# Tuning a minibinder against a CarD-like protein

The target is a CarD-like/TRCF RNAP-interacting domain-containing protein from Pseudobutyrivibrio.

Target sequence: MEYQVGDFLVHEASGVCQIEDIDDMELMGKGSKKTYYCMSPVFKAGAKVFTPTIGSTVRLRPVADQTRFSQILDNIDNIECIHEPNDRMLQERFKEVMGDFTPEALARVVKTVLIRKWQRIESGKKVMALDEKVLSVAGRKLYEEMAFSMGKDIQSVQNMFEDAVKHHSLQSVLIGA

Starting binder sequence: MKKFYLLTIYDPNDPNPTYIVKGNASIEDIIAGLEKTIEEEKDDEKIVTTAKSLLEYFKEKLK

Predicted structure:
């Protein structure tokens, strides 16, 4: 069994969770008793998540350590934005990239959307609802894991990430001019 | 503020799905809701079995 009671992990659907119990339960119907990780999402108080220990297509992974997030922040300019000809193809590409189930993939998507948002604001345009939704979903996943791993609140890590992306963008403009 | 809970199945096409209970309801309210589901859905063996399994889990957590 890969995880034990008390362990923290990243659940593909629910984010950072702590395992509270490992119990046999008949959630799928009579005669279908399976062993489940019984988990509590750290950032969704009161929620409970029950994932079979074997055979689920849901992915679980260890929480990335703070060194990994520091490396993402320090190397943010090496994370290439996602480019597609239109918004529909871009949304499909976001889904594909997020399918990697890594903090680096989330950082790439969030960076792309932040830069798109800022460029539209600079052009006097409204931020697209699709970009706000992606930022809300992908950003929450990234910032929750980052906050948990680095021992900081969500707003602080969001500010750190946005400042890192802004510094890269501003420095590129100044160098290029 | 109205209290609620939602039981969801992630991903319904997964042969071994994840079950998620979320919302702002207390454990006591969730227990009461599961007991009502068991009575109201008594002819659906699958729903009743799922609800009874969750009911047992949440009752143990209340102790």
């Amino acid at each position: 069994m890969e995880y034990q009671v008390g362990d923290f992990l990243v659940h593909e659907a629910s984010g950072v969770c702590q395992i509270e119990d490992i119990d046999d339960m008949e959630l799928m119907g009579k005669g279908s008793k399976k062993t489940y990780y019984c988990m509590s999402p750290v950032f969704k108080a009161g929620a409970k998540v029950f994932t079979p220990t074997i055979g689920s297509t849901v992915r679980l992974r260890p929480v990335a350590d703070q060194t990994r997030f520091s490396q993402i922040l320090d190397n943010i300019d090496n994370i290439e934005c996602i480019h597609e000809p239109n918004d529909r193809m871009l949304q499909e590409r976001f889904k594909e990239v997020m399918g990697d189930f890594t903090p680096e993939a989330l950082a790439r998507v969030v960076k792309t959307v932040l830069i798109r948002k800022w460029q539209r604001i600079e052009s006097g345009k409204k931020v697209m609802a699709l970009d706000e939704k992606v930022l809300s979903v992908a950003g929450r996943k990234l910032y929750e894991e980052m906050a948990f791993s680095m021992g900081k609140d969500i707003q602080s890590v969001q500010n750190m990430f946005e400042d890192a992306v802004k510094h890269h963008s501003l420095q590129s403009v100044l160098i290029g001019a | 503020m109205k209290k609620f809970y939602l039981l969801t199945i992630y991903d319904p096409n997964d042969p071994n799905p994840t079950y998620i209970v979320k919302g702002n309801a207390s454990i006591e309210d969730i227990i009461a809701g599961l007991e009502k589901t068991i009575e109201e859905e008594k002819d659906d063996e699958k729903i009743v079995t799922t609800a009874k399994s969750l009911l047992e889990y949440f009752k143990e957590k209340l102790k």

Every structure and binding outcome here comes from computation rather than experiment.

## Y10I/L54Y

In models of the complex, the Y10I/L54Y variant binds far less favorably than the starting binder, our first working design. On the binder's first strand, Ile10 keeps tyrosine's contacts with target Ala13 and Val58. On its second helix, Tyr54 meets target Leu27 and Phe50, as leucine did.

The losses lie elsewhere: binder Asp14 stops resting against target Ser56, and binder Tyr19 loses its hydrogen bond to the target's Leu27 backbone. The bulkier Tyr54 may nudge the interface apart, though either change could be responsible.

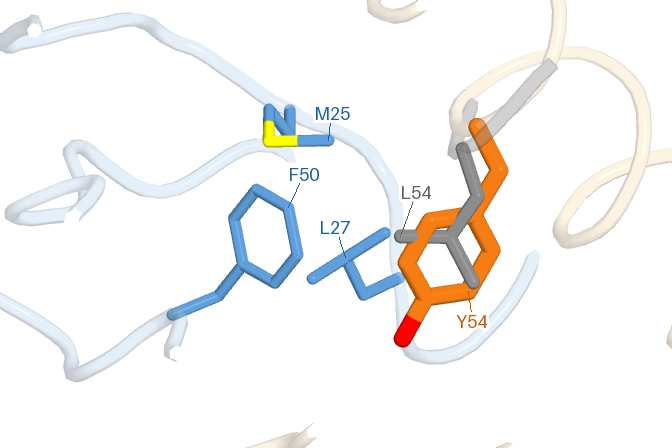
L54Y near target Met25, Leu27 and Phe50, with the old side chain gray, the new one orange and target residues blue. Dashes in these pictures mark polar contacts in a single prediction; the discussion ignores those that don't recur across predictions.

## S53E

According to the prediction, S53E makes the binder about as good at holding the target as before. Ser53, on the binder's second helix, touches target Glu26 and hydrogen-bonds to its backbone. The longer glutamate does both and also reaches target Met25 and Leu27. The added contact brings no clear benefit, so serine stays.

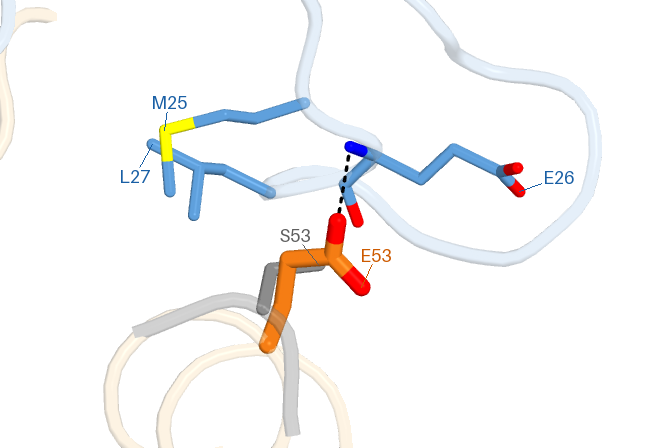
S53E beside target Met25, Glu26 and Leu27.

## L54H

L54H yields a binder expected to grip the target far less firmly than the working design. Binder Leu54 sits against target Leu27 and Phe50, and with histidine there the complex cannot be modelled reliably. A polar ring is probably a poor match for those greasy side chains.

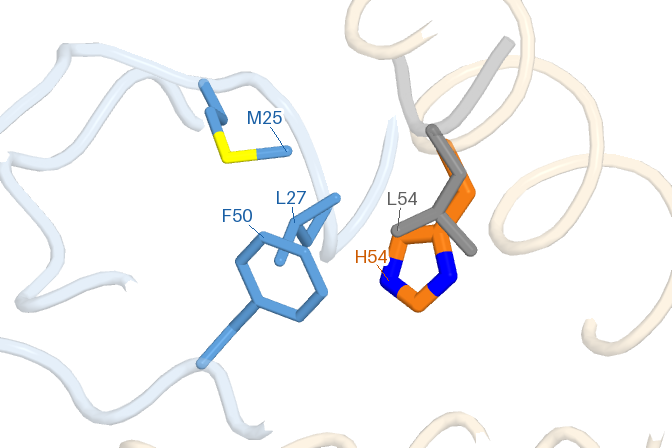
L54H with target Met25, Leu27 and Phe50.

## Y57L/K61R

Y57L/K61R is a large predicted loss for binding. On the binder's second helix, Tyr57 hydrogen-bonds to target Asp21 and lies against it, Met25, Cys38 and Phe50. Binder Lys61 forms a salt bridge with the same aspartate.

The variant has no dependable bound structure. Arginine keeps the positive charge while leucine gives up both ring and hydroxyl, making position 57 the likelier cause.

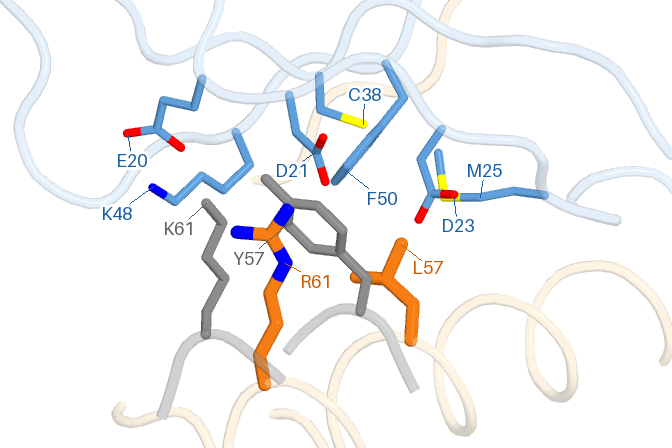
Y57L/K61R among target residues including Asp21, Met25, Cys38 and Phe50.

## D14K/K46Q

For D14K/K46Q, computed binding to the target is lower. Asp14, in a binder loop, hydrogen-bonds to target Ser56 and Thr57, whereas lysine only leans on Thr57. The backbone of binder Asn16 also loses its bond to target Ser56. Position 46, on the binder's second helix, makes no lasting contact either way, which points toward the loop as the problem.

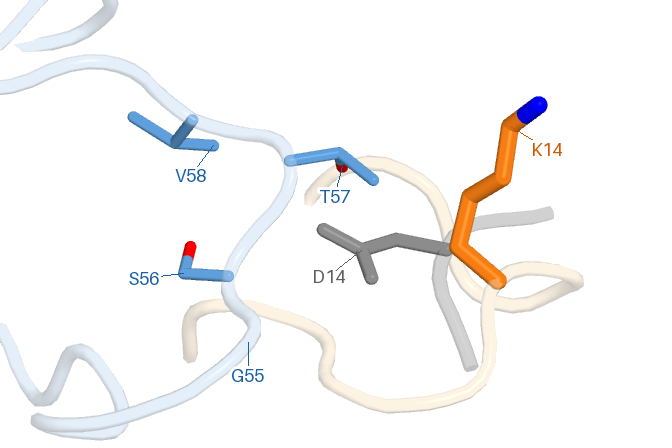
D14K beside target Gly55, Ser56, Thr57 and Val58.

## T18D/S53K

T18D/S53K appears detrimental to binding in the model. Thr18, on the binder's second strand, hydrogen-bonds to target Thr51, and aspartate adds bonds to target His11 and Ser56. However, binder Asp14 and Asn16 lose their own bonds to Ser56, suggesting competition for that partner.

Binder Lys53 touches target Glu26 and Leu27 but drops serine's bond to the Glu26 backbone. Either cost might outweigh the new contacts.

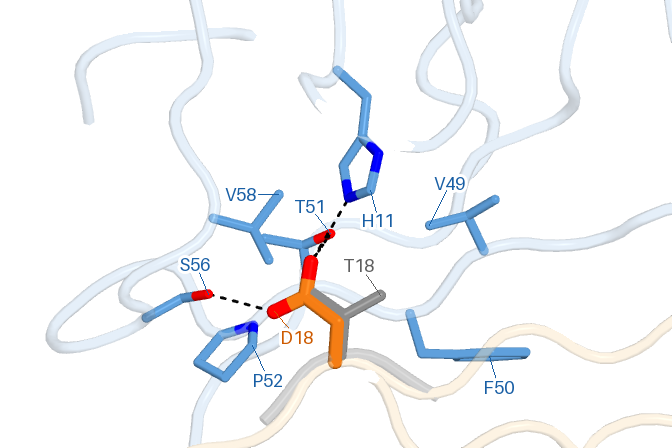
T18D with target residues including His11, Thr51, Ser56 and Val58.

## G23L/L54M

The modelled G23L/L54M variant binds much less favorably than the working design. Binder Gly23, in a loop, only grazes target Ala45, while binder Leu54 meets target Leu27 and Phe50. The variant's placement is too uncertain to read new contacts. The loop may need glycine's flexibility, or methionine may fit less neatly than leucine.

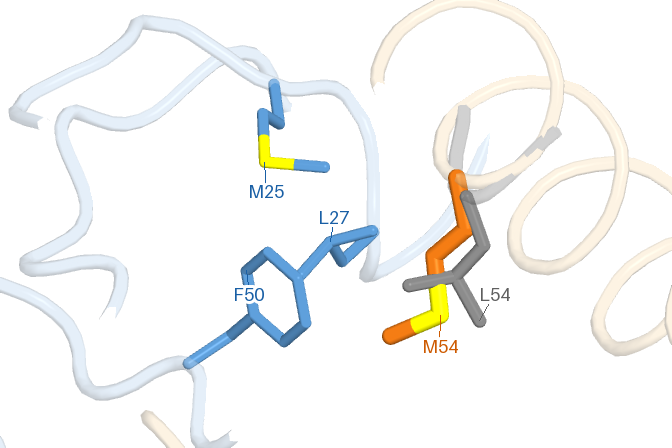
L54M near target Met25, Leu27 and Phe50.

## G23K/K46E

The prediction has G23K/K46E making the binder worse at holding the target. Binder Lys23 brushes target Gly46 and Ala47 instead of Ala45, and binder position 46 still has no steady partner. These contacts do not explain the decline.

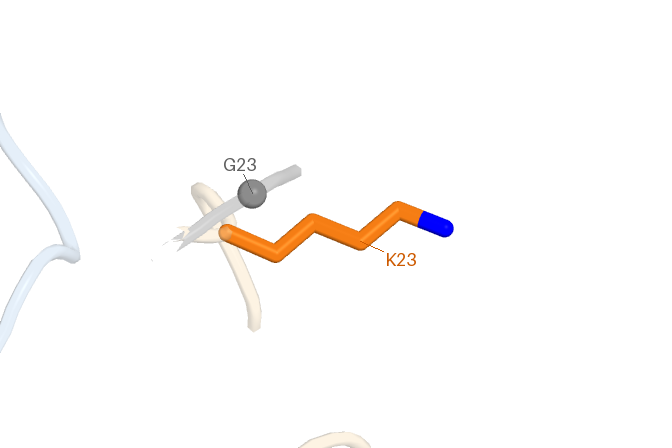
G23K, with no target residue near enough to draw.

## Y57I

Y57I gives a binder with a far weaker predicted grip on the target. No trustworthy bound arrangement emerges. Isoleucine is hydrophobic, but its side chain cannot hydrogen-bond to target Asp21 and probably cannot cover target Met25, Cys38 and Phe50 as tyrosine's flat ring does. Here, replacing Tyr57 alone is enough to do the damage.

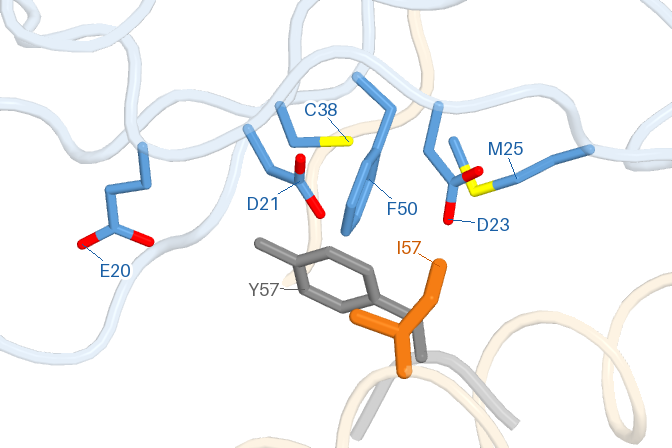
Y57I among target residues including Asp21, Met25, Cys38 and Phe50.

## V21G

V21G is a computed loss for binding. Position 21, on the binder's second strand, keeps its backbone hydrogen bond with target Lys48, so no lost contact accounts for the result. Valine favors strand geometry, and flexible glycine may leave the strand less well supported.

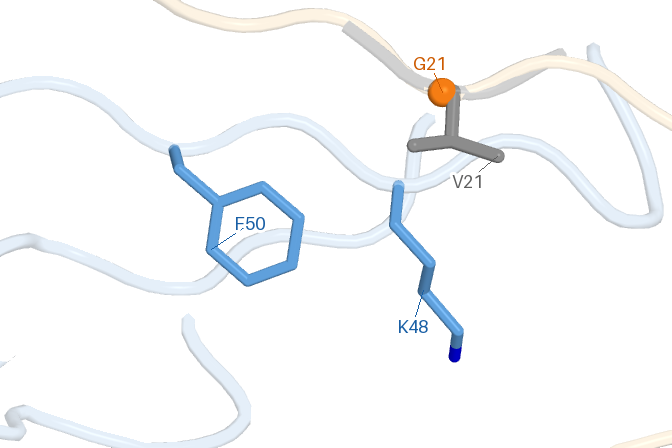
V21G beside target Lys48 and Phe50.

## D14H/Y57V

With D14H/Y57V, predicted binding is much lower. The changes remove the binder carboxylate that bonds to target Ser56 and Thr57, along with the tyrosine that reaches target Asp21. The model cannot settle on a complex. Valine may fail much as isoleucine does at position 57, though histidine could contribute.

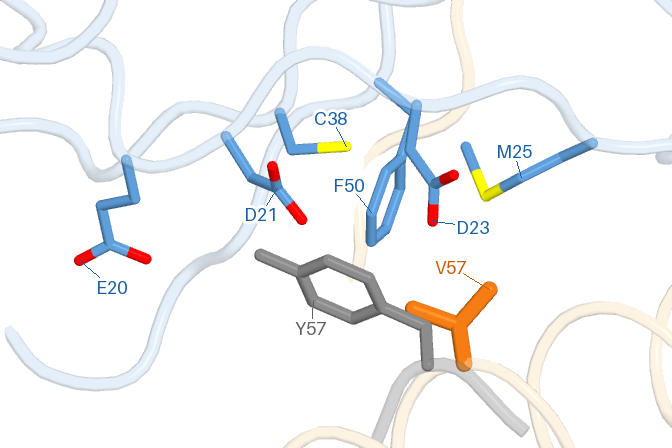
Y57V near target residues including Asp21, Asp23, Met25 and Phe50.

## D14K/K61N

D14K/K61N looks severely detrimental to modelled binding. Binder Lys14 only skims target Met28 and Thr57, losing aspartate's hydrogen bonds, and binder Asn16 again lets go of target Ser56. Neutral Asn61 on the binder gives up the salt bridge to target Asp21. A new hydrogen bond from binder Asp11 to target Thr57 apparently cannot compensate.

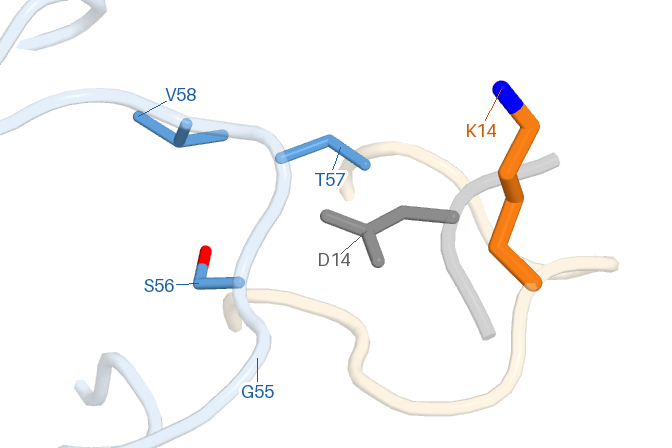
D14K with target Gly55, Ser56, Thr57 and Val58.

## V21I

In the computed complex, the V21I variant binds more favorably than the working design. Binder Ile21 preserves the backbone bond with target Lys48 and now presses against target Phe50. Isoleucine shares valine's strand-friendly branching, and its extra carbon plausibly fills space beside the ring. That reading also fits glycine's poorer showing. V21I joins the working design.

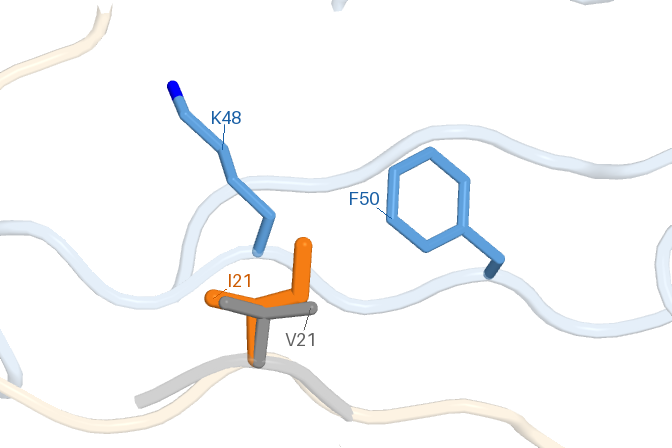
V21I beside target Lys48 and Phe50.

## D14Q/I20D

By the prediction, D14Q/I20D leaves the binder far worse at holding the target than the new working design. The variant cannot be placed with confidence. Ile20, on the binder's second strand, normally rests on target Val49, and aspartate would put a charge against that hydrophobic neighbor. Binder Gln14 may also disturb the bonds to target Ser56 and Thr57.

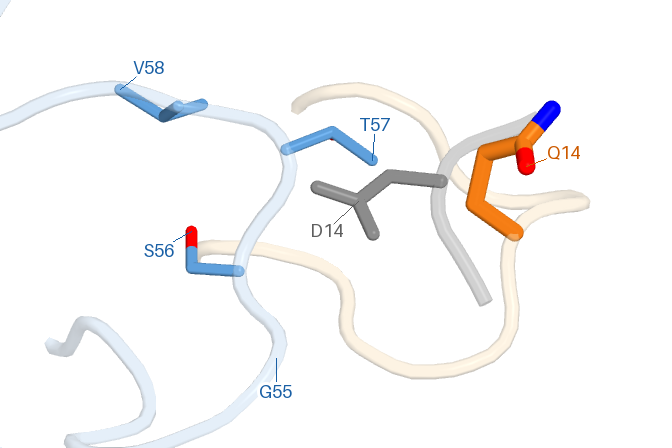
D14Q near target Gly55, Ser56, Thr57 and Val58.

## D14H/Y57N

D14H/Y57N produces a binder predicted to grip the target much less firmly. Binder His14 touches target Thr57 without aspartate's hydrogen bonds, and binder Asn16 loses its bond to target Ser56.

Binder Asn57 bonds to target Asp23 and still touches Met25, but no longer reaches Asp21, Cys38 or Phe50. Binder Lys61 also loses its salt bridge and ends up near the like-charged target Lys48. A small polar residue seems unable to stand in for tyrosine, although both sites suffer here.

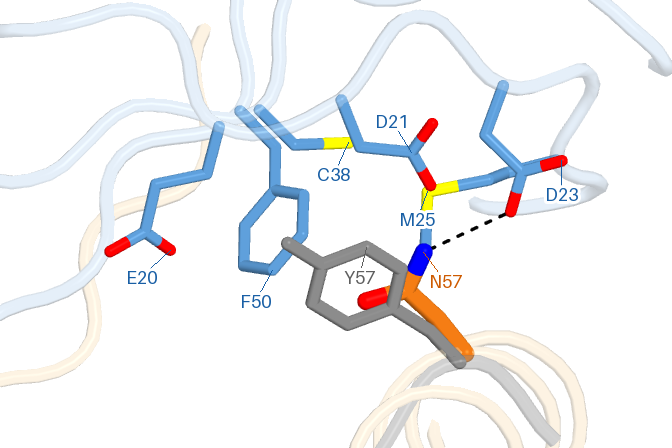
Y57N with target residues including Asp21, Asp23, Met25 and Phe50.

## N24A/F58Y

N24A/F58Y is a predicted gain for binding. Binder Asn24, in a loop, has no stable target contact, but Ala24 makes a backbone-to-backbone hydrogen bond with target Gly46, perhaps extending the neighboring strand pairing. On the binder's second helix, Phe58 touches target Lys48 and Phe50, while Tyr58 keeps only Phe50.

Other contacts shift too. Binder Tyr19 gains target Tyr36 but loses Met28 and its bond to the Leu27 backbone, and packing against target Leu27 passes from binder Thr50 to Ser53. Neither change is tested alone, so the credit cannot be divided. Both enter the working design.

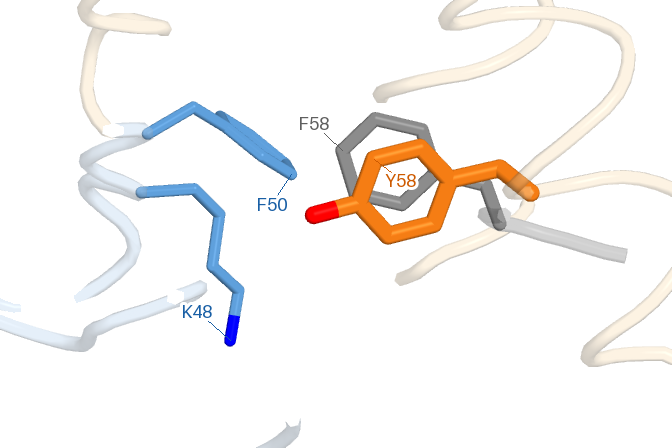
F58Y beside target Lys48 and Phe50.

## Y19F/S53D

For Y19F/S53D, expected binding is lower than that of the updated working design. On the binder's second strand, Phe19 keeps tyrosine's backbone bond with target Phe50 and its packing against target Leu27 and Tyr36, while adding Met28. Binder Asp53 retains serine's contacts and also lies against target Glu26.

Lost contacts therefore offer no explanation. The missing hydroxyl or an acid near Glu26 might matter, although glutamate is tolerated at position 53 in the earlier variant. Neither change is kept.

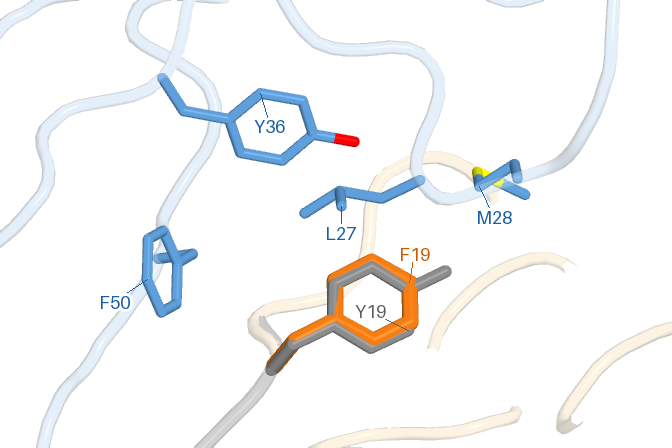
Y19F with target Leu27, Met28, Tyr36 and Phe50.

## The final design: V21I/N24A/F58Y

The best design carries V21I/N24A/F58Y. It is predicted to bind far better than the starting binder, and its interface is modelled with confidence.

Final binder sequence: MKKFYLLTIYDPNDPNPTYIIKGAASIEDIIAGLEKTIEEEKDDEKIVTTAKSLLEYYKEKLK

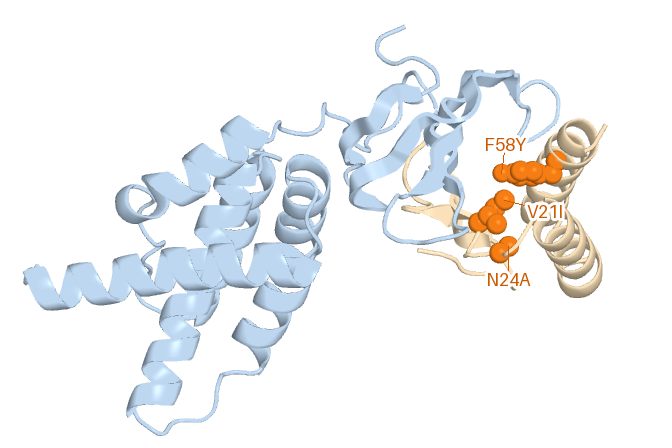
The final complex, with the target pale blue, the binder pale orange and side chains changed from the start as orange spheres.

## What this target wants

The predictions favor a binder strand whose backbone pairs with target Phe50 and Lys48 through positions 19 and 21, with a hydrophobic residue at 20 against target Val49. Isoleucine is the best residue tried at 21. Binder Ala24, which bonds to the target's Gly46 backbone, is favored together with Tyr58.

On the binder's second helix, the models prefer Leu54 against target Leu27 and Phe50, Tyr57 for broad packing and a hydrogen bond to target Asp21, and a positive Lys61 beside that aspartate. Position 53 accepts serine or glutamate. In the loop, binder Asp14 and Asn16 supply the small polar groups that suit target Gly55, Ser56 and Thr57.

The predictions argue most directly against histidine at binder position 54, isoleucine at 57 and glycine at 21. Paired changes also caution against other small residues at 57, a charge at 20, and replacing Asp14 or Gly23. Extra contacts alone do not ensure better predicted binding, particularly when they displace existing hydrogen bonds.